Side-chain requirements for a minibinder against an archaeal PIN domain

A binder to this site on an archaeal PIN domain-containing protein had to satisfy two kinds of chemistry at once. The largely helical surface presented aromatic and aliphatic side chains, which suit nonpolar cover, close beside acidic and basic ones, which are costly to bury without a polar partner. The starting design was a helical minibinder of 65 residues.

Target sequence: MKLLLDTTYFLPAIGISIKDIPQDVIIKLIERGYEVYISDITLFELSAKGAKYIASRLLSHERVLKGLRAIIYDNRINRIPIYDTTILLTAFKIRSLLDDFIDCLILSSAINKADILITEDEDILMLSRKKEFNNIIGRLNSKFEIRTIKDFIH

Starting binder sequence: MEISEEFKRRAVNIVKLLKEFGMDALEELRKIVKRVFDLSDEEVDEFVEQLLEEEPELREIVESN

Modelled complex:
Amino acid sequence: MKLLLDTTYFLPAIGISIKDIPQDVIIKLIERGYEVYISDITLFELSAKGAKYIASRLLSHERVLKGLRAIIYDNRINRIPIYDTTILLTAFKIRSLLDDFIDCLILSSAINKADILITEDEDILMLSRKKEFNNIIGRLNSKFEIRTIKDFIH
Amino acid sequence: MEISEEFKRRAVNIVKLLKEFGMDALEELRKIVKRVFDLSDEEVDEFVEQLLEEEPELREIVESN
Repeated sequence: MKLLLDTTYFLPAIGISIKDIPQDVIIKLIERGYEVYISDITLFELSAKGAKYIASRLLSHERVLKGLRAIIYDNRINRIPIYDTTILLTAFKIRSLLDDFIDCLILSSAINKADILITEDEDILMLSRKKEFNNIIGRLNSKFEIRTIKDFIH
Repeated sequence: MEISEEFKRRAVNIVKLLKEFGMDALEELRKIVKRVFDLSDEEVDEFVEQLLEEEPELREIVESN
């Protein structure tokens, strides 16, 4: 089962603690036999958030870089490039339903390359109720789901 | 805050694509920057101005029709 995780679940790896997300969440999923995916746009978001925390003196440059390297060089974490034509086209179709283009890229990457997007974002979770969204995924990945982390970690 | 050359290059590519699809380039850039750098509404305007000064190609995209 191929899981694409949004940016939130990778933030602990670079030293940013998130309420109710275990620091080892990625390792737990891998140990349970899931294939973990990350979008390249998430890597840029992690780098930018890391830079913000460095500038605010909340994290060291060394801590952020260590976390980024741990994600990039872990061959159990599968990277999805964003300049794939199908991913870009699907992201623009989704843009009619979802106002944030970074979310559109992450969601499109999951629809085209994975089975499930894991997110805590209620706006994204509510898309599964929309007829227009279900029409889009029905042509691309009819078994695609949007779920929260609690469904995969007990 | 230091803005990486990689981010500037990505911003140019993404905002150019969004504009080609009929979206407001400045509004979309503001949304991207606010999210990616986790900025408040007050911080966004100042950061965008810094970014446009540092990346003239992005200013051209934002200020053209």

All structures and binding effects described here were predicted by computation, and none was measured experimentally.

In the starting model, helix 1 of the binder and the loop after it lay against the nonpolar target residues F44, F92 and F101. Helix 2 supplied salt bridges, from binder E28 to target R95, from K31 to target D99, and from R35 to target E45, D100 and D103. A script chose the mutations, which were all in the binder. Each variant was made from, and compared with, the best design up to that point, called the parent sequence.

1. The combination of L18Q and I61L was computed to be strongly favorable. L18, in helix 1, had packed against target F92 and F101, whereas the glutamine touched only F101. Binder I14 and I32 gained contact with target F44, and binder M23 with target F101. Position 61, in helix 4, had no persistent contact with the target as either residue. The gain may have come from a resettling of the binder over the aromatic surface, although it could not be assigned to either mutation alone. This variant became the parent sequence.

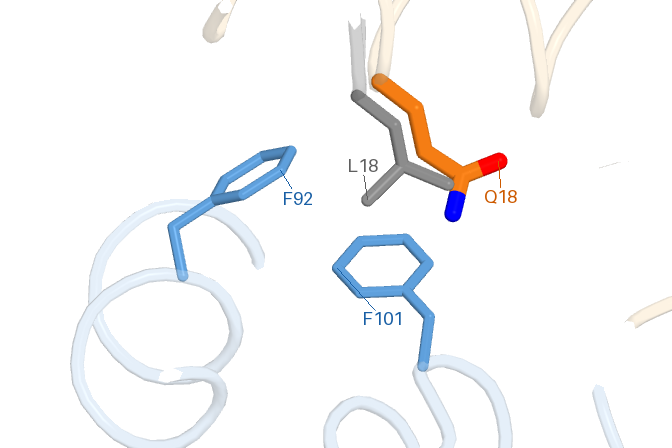
L18Q beside target F92 and F101, with the old side chain in gray, the new one in orange and the target residues in blue. These views use one predicted model apiece and draw its polar contacts as dashes; the description keeps to bonds found in a majority of the models.

2. With L17I and F21L, the modelled interface deteriorated sharply, and no reliable binding arrangement was predicted. Both positions lay in helix 1, where L17 had rested on target Y83 and L88, and F21 on target L89 and F92. The mutations moved a branch point toward the backbone and removed an aromatic ring, but both kept the surface nonpolar. The old contacts did not explain so large an effect, and the parent sequence was retained.

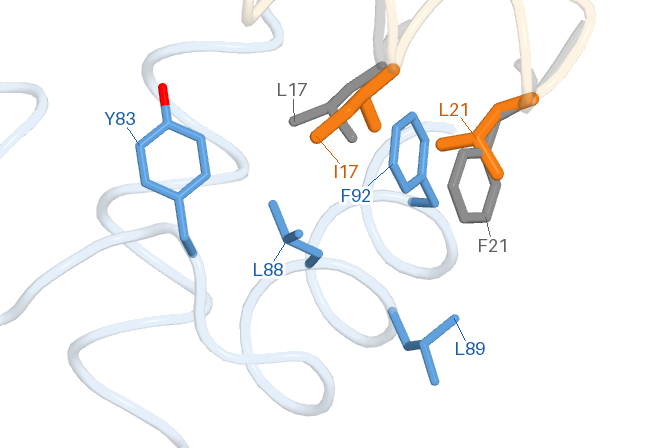
L17I and F21L laid onto the parent's pose, with target Y83, L88, L89 and F92.

3. Q18E together with E28N gave a far poorer predicted binder, which could not be placed confidently on the target. The first mutation put a negative charge where neutral Q18 had lain against target F101, and the second removed the helix 2 carboxylate that had paired with target R95. Either stripping water from the new charge or losing the salt bridge could plausibly have been costly. Neither mutation was kept.

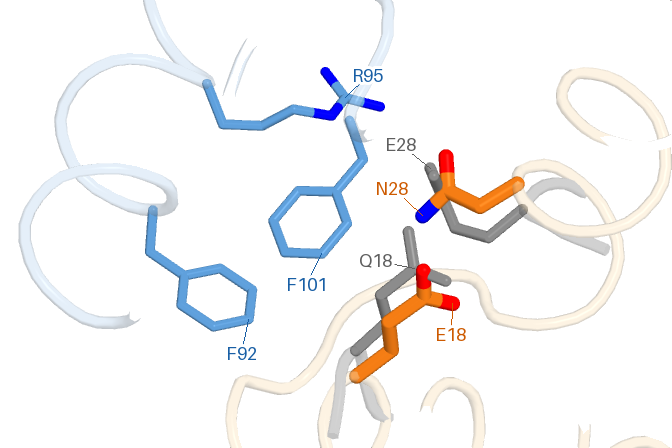
Q18E and E28N laid onto the parent's pose, with target F92, R95 and F101.

4. The variant carrying F21K and F37E was computed to be highly unfavorable. Its position on the target was uncertain. Each mutation exchanged an aromatic ring for a charge: F21 had covered target L89 and F92, while F37, at the end of helix 2, had packed against target A48 and formed a backbone hydrogen bond with target K52. Charged groups probably suited these nonpolar contacts poorly, even with a target lysine near position 37. The variant was discarded.

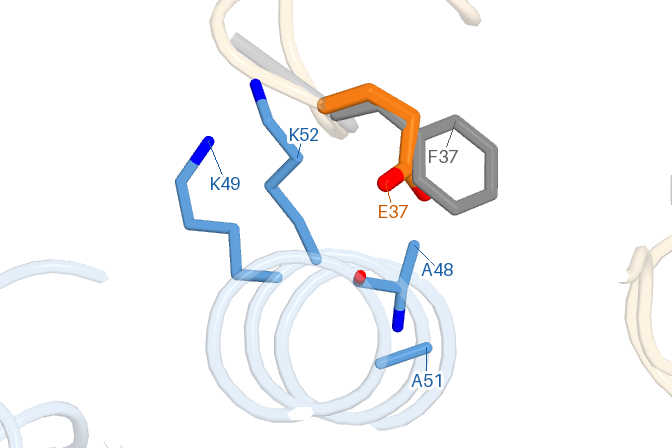
F37E laid onto the parent's pose, with target A48, K49, A51 and K52.

5. K31T and D38P caused a large deterioration of the modelled interface, leaving no dependable model of the complex. K31 in helix 2 had paired with target D99, despite lying near the like charge of target R95. D38, in the following loop, had made a salt bridge with target K49 and a backbone hydrogen bond with target K52. Neither replacement could form a salt bridge, and proline also restricts the backbone and lacks an amide hydrogen. These changes offered a likely explanation, and the parent sequence stood.

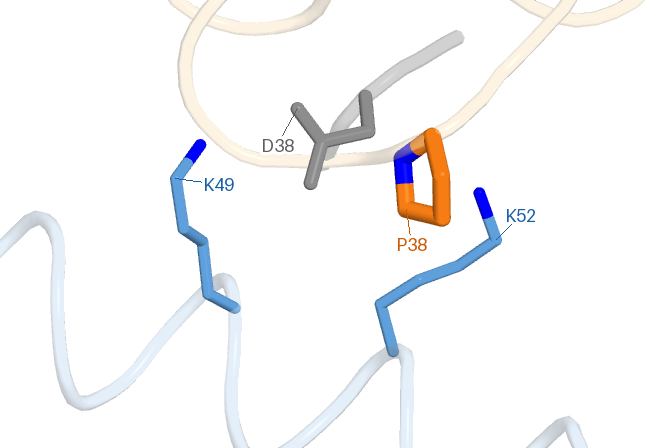
D38P laid onto the parent's pose, with target K49 and K52.

6. Combining I14V with L39Q produced a much poorer predicted binder, without a well-defined docking position. I14 in helix 1 had reached both target F44 and F101, and valine, shorter by one carbon, may have filled that space less well. The loop residue L39 had only grazed target K52, so any effect of the glutamine may have been on the binder's own structure. The pair was not carried forward.

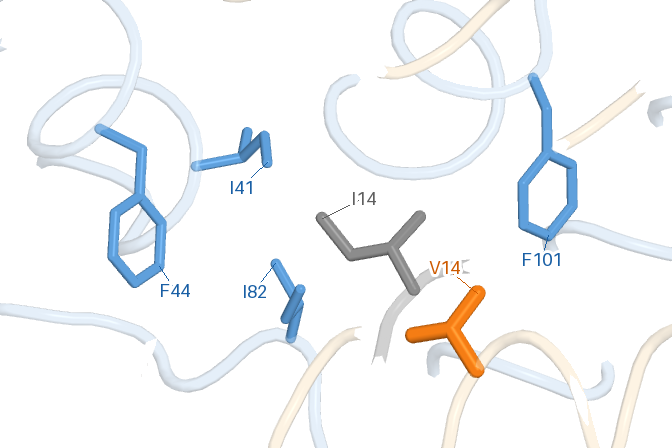
I14V with target I41, F44, I82 and F101.

7. When I14L was paired with L17I, the modelled interface improved. L14 kept the contact with target F101 but gave up that with F44, while I17 retained target Y83 and L88 and also reached F92. Both mutations preserved volume and nonpolar character, so the benefit probably came from a better fit of helix 1. L17I had also been present in variant 2, which showed that its outcome depended on the accompanying mutation. This variant became the new parent sequence.

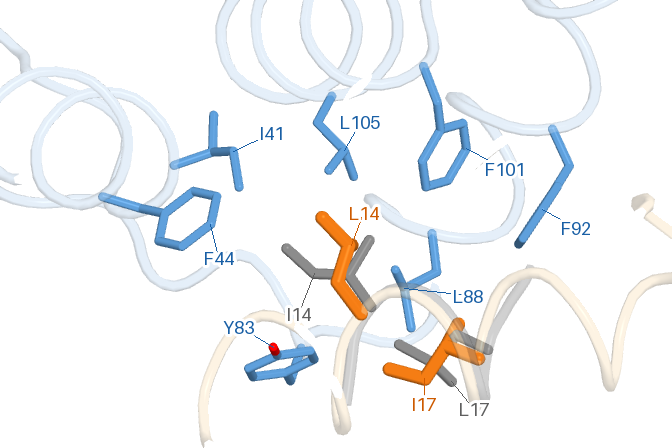
I14L and L17I with target I41, F44, Y83, L88, F92, F101 and L105.

8. R10Q and F21G, both in helix 1, yielded a better predicted binder. Q10 still packed against target F44 but lacked the salt bridge that R10 had made with target D40. G21 made only marginal contact with target F92, where the ring had covered both L89 and F92, and binder I17 also lost F92. In helix 2, K31 gained a hydrogen bond to the backbone of target D99. With so much contact lost, the improvement was not readily explained, but neither the arginine nor the ring was indispensable in this background. Both mutations entered the parent sequence.

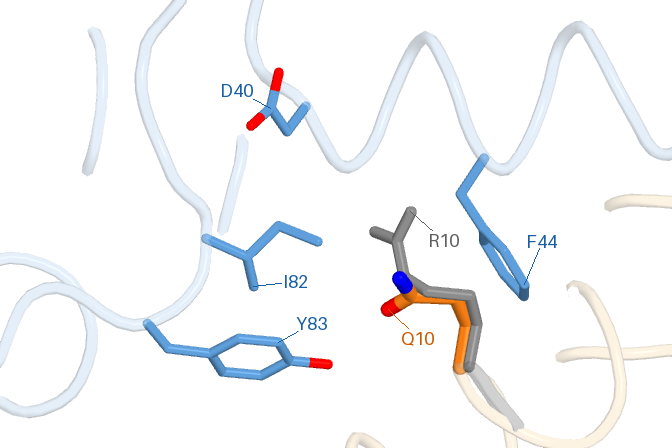
R10Q with target D40, F44, I82 and Y83.

9. The pair K31M and F37S was computed to be very unfavorable, and the binder could no longer be located reliably on the target. Methionine resembles lysine in length but lacks the ammonium group needed for the salt bridge and hydrogen bond to target D99. Serine removed the ring that had lain on target A48. Both positions had also been altered in earlier unfavorable variants, which suggested that they mattered without separating their effects. The parent sequence was unchanged.

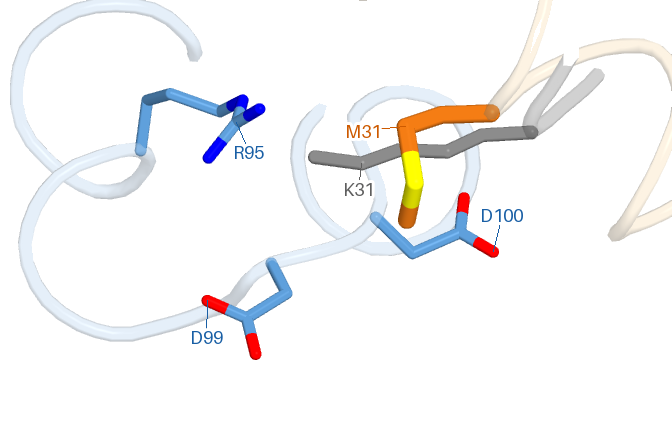
K31M with target R95, D99 and D100.

10. Introducing L14F and L61I made the modelled interface deteriorate severely, with no convincing bound arrangement. L14 had packed against target F101, and a larger, rigid ring may have crowded that junction. Together with variants 6 and 7, this suggested a preference for a medium-sized aliphatic residue. However, L61I restored the starting residue in helix 4, away from the interface, and an indirect effect through the fold could not be excluded. Both mutations were dropped.

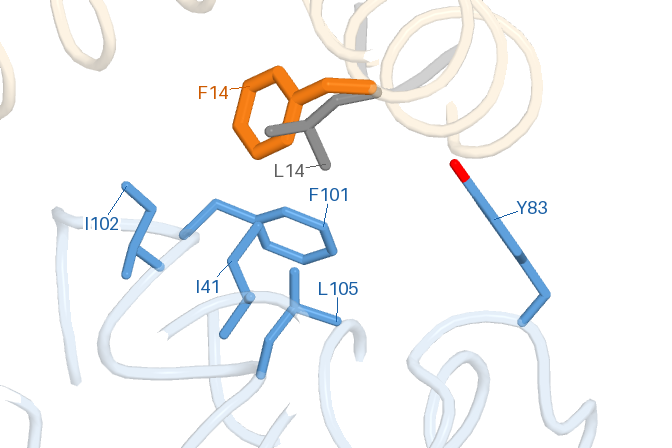
L14F with target I41, Y83, F101, I102 and L105.

11. M23D with F37E was a far poorer predicted binder. The loop residue M23 had spread across target F92, R95 and F101, whereas aspartate made only a salt bridge with R95. E37 preserved the backbone hydrogen bond to target K52 but lost the packing on A48, and binder M1 left target A51, K52 and A55. Helix 1 gained a hydrogen bond from Q10 to target Y83, and packing of L14 on target I41 and I17 on target F92. These gains and the new ion pair apparently did not repay the lost nonpolar cover, and the variant was set aside.

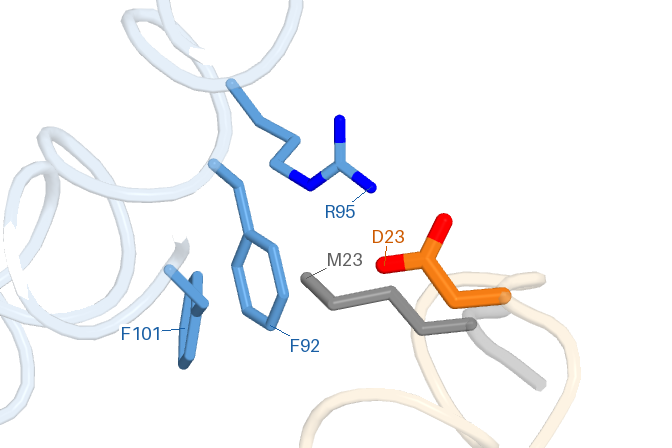
M23D with target F92, R95 and F101.

12. I17F and K31T together were computed to be strongly unfavorable, and no trustworthy placement emerged. Phenylalanine added bulk against target Y83 and L88, where leucine and isoleucine had both been accommodated. Threonine again removed the charge facing target D99. Because K31T had also appeared in variant 5, the result could not be taken as proof that the ring was too large. The parent sequence remained in place.

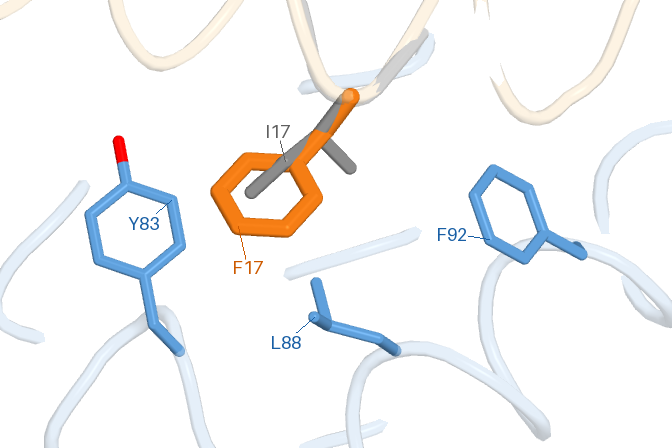
I17F laid onto the parent's pose, with target Y83, L88 and F92.

13. The modelled interface deteriorated greatly with E28D and K31P, to the point that the binding geometry was unresolved. Aspartate kept the charge at position 28 but shortened its reach toward target R95. Proline removed the side-chain interactions with target D99 and was also likely to distort helix 2. Neighboring salt bridges were thus put at risk together, and neither mutation was adopted.

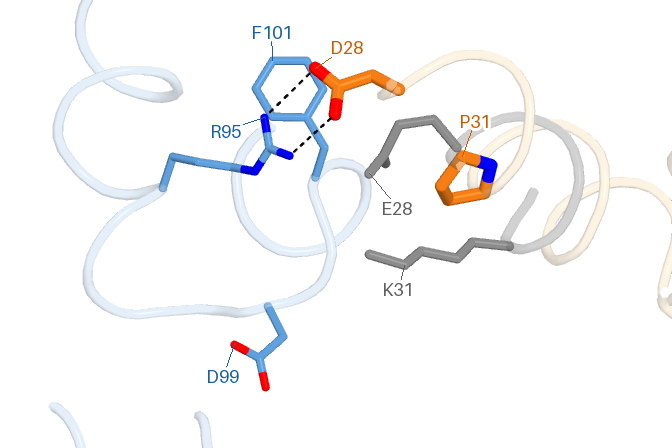
E28D and K31P with target R95, D99 and F101.

14. G21M combined with L39Q gave a much poorer predicted binder. M21 packed against target F92 and R95, but binder M23 lost target F92 and F101, and binder I17 lost target L88. Q39, like the leucine, only brushed target K52. New contacts of binder Q10 with target Y83 and binder L14 with target I41 did not compensate. The added methionine may have displaced M23, although L39Q, shared with variant 6, could also have contributed. The variant was not retained.

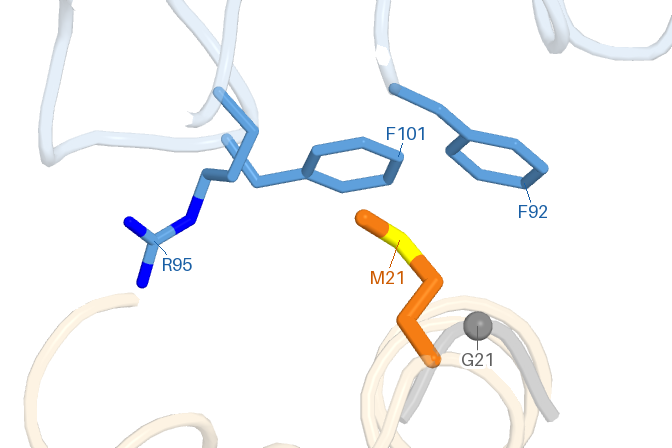
G21M with target F92, R95 and F101.

15. Q10E and Q18S were computed to be roughly neutral. E10 stayed on target F44 and added packing and a hydrogen bond with target Y83, while the shorter S18 hardly reached target F101. Binder L14 shifted from target F101 to I41 and F44, and binder I17 regained target F92. Helix 1 appeared to have traded one set of contacts for a comparable one, and the parent sequence was kept.

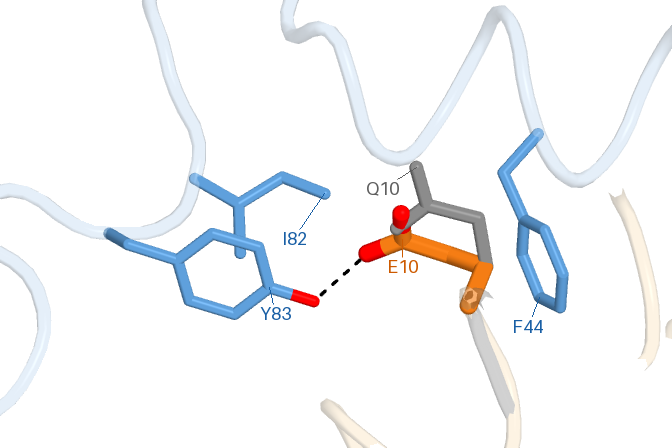
Q10E with target F44, I82 and Y83.

16. With Q10V and V36Q, the modelled interface deteriorated by a wide margin. V10 maintained the packing on target F44. In helix 2, Q36 kept target E45 and A48, reached F44 and hydrogen-bonded to E45, but the main-chain hydrogen bond from position 36 to target K49 disappeared. Binder R35 also lost its backbone bond to K49 and its packing on E45, and binder M1 lost target A51. Binder I17 gained target F92 and F101, and binder D38 gained a salt bridge with target K52. The longer glutamine may have pushed the helix end out of register, though its effect was not isolated. The parent sequence was retained.

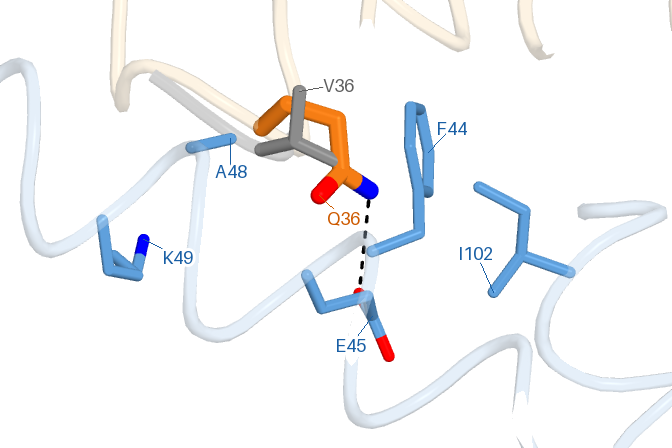
V36Q with target F44, E45, A48, K49 and I102.

The best design overall was variant 8, which carried R10Q, I14L, L17I, L18Q, F21G and I61L. It was a far better predicted binder than the starting design, and its interface was modelled with confidence.

Final binder sequence: MEISEEFKRQAVNLVKIQKEGGMDALEELRKIVKRVFDLSDEEVDEFVEQLLEEEPELRELVESN

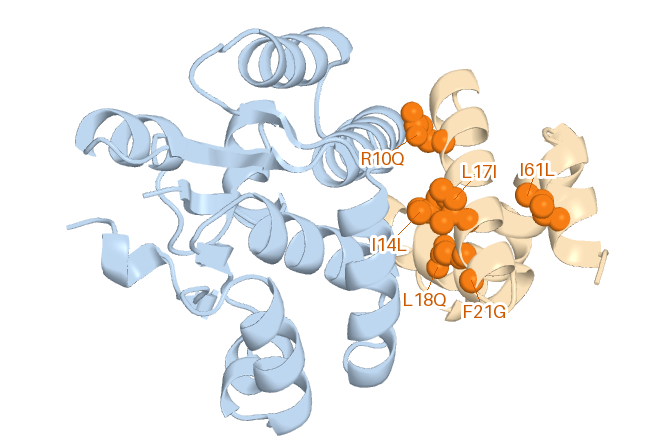
The whole final complex, with the target in pale blue, the binder in pale orange and side chains that differ from the start as orange spheres.

Because mutations came in pairs, preferences at single positions remained inferences. On the nonpolar face, the predictions favored medium-sized aliphatic side chains: binder L14 against target F101, I17 against target Y83 and L88, and M23 across target F92, R95 and F101. Binder F7 and I32 covered target F44. Glutamine served at positions 10 and 18, where some polar alternatives were tolerated, and position 21 needed no side chain.

On the charged face, the predictions favored keeping helix 2 and the following loop as they began. Binder E28 paired with target R95, K31 with target D99, and D38 with target K49, while R35, never varied, engaged target E45, D100 and D103. Compact V36 and aromatic F37 covered target A48, beside backbone hydrogen bonds to target K49 and K52. The changes to avoid, by these predictions, were removing or shortening those charged side chains, placing acids at positions 23 or 37, introducing proline at 31 or 38, and adding bulk at 14, 17 or 36. New contacts were no guarantee of a better predicted binder when established ones were lost.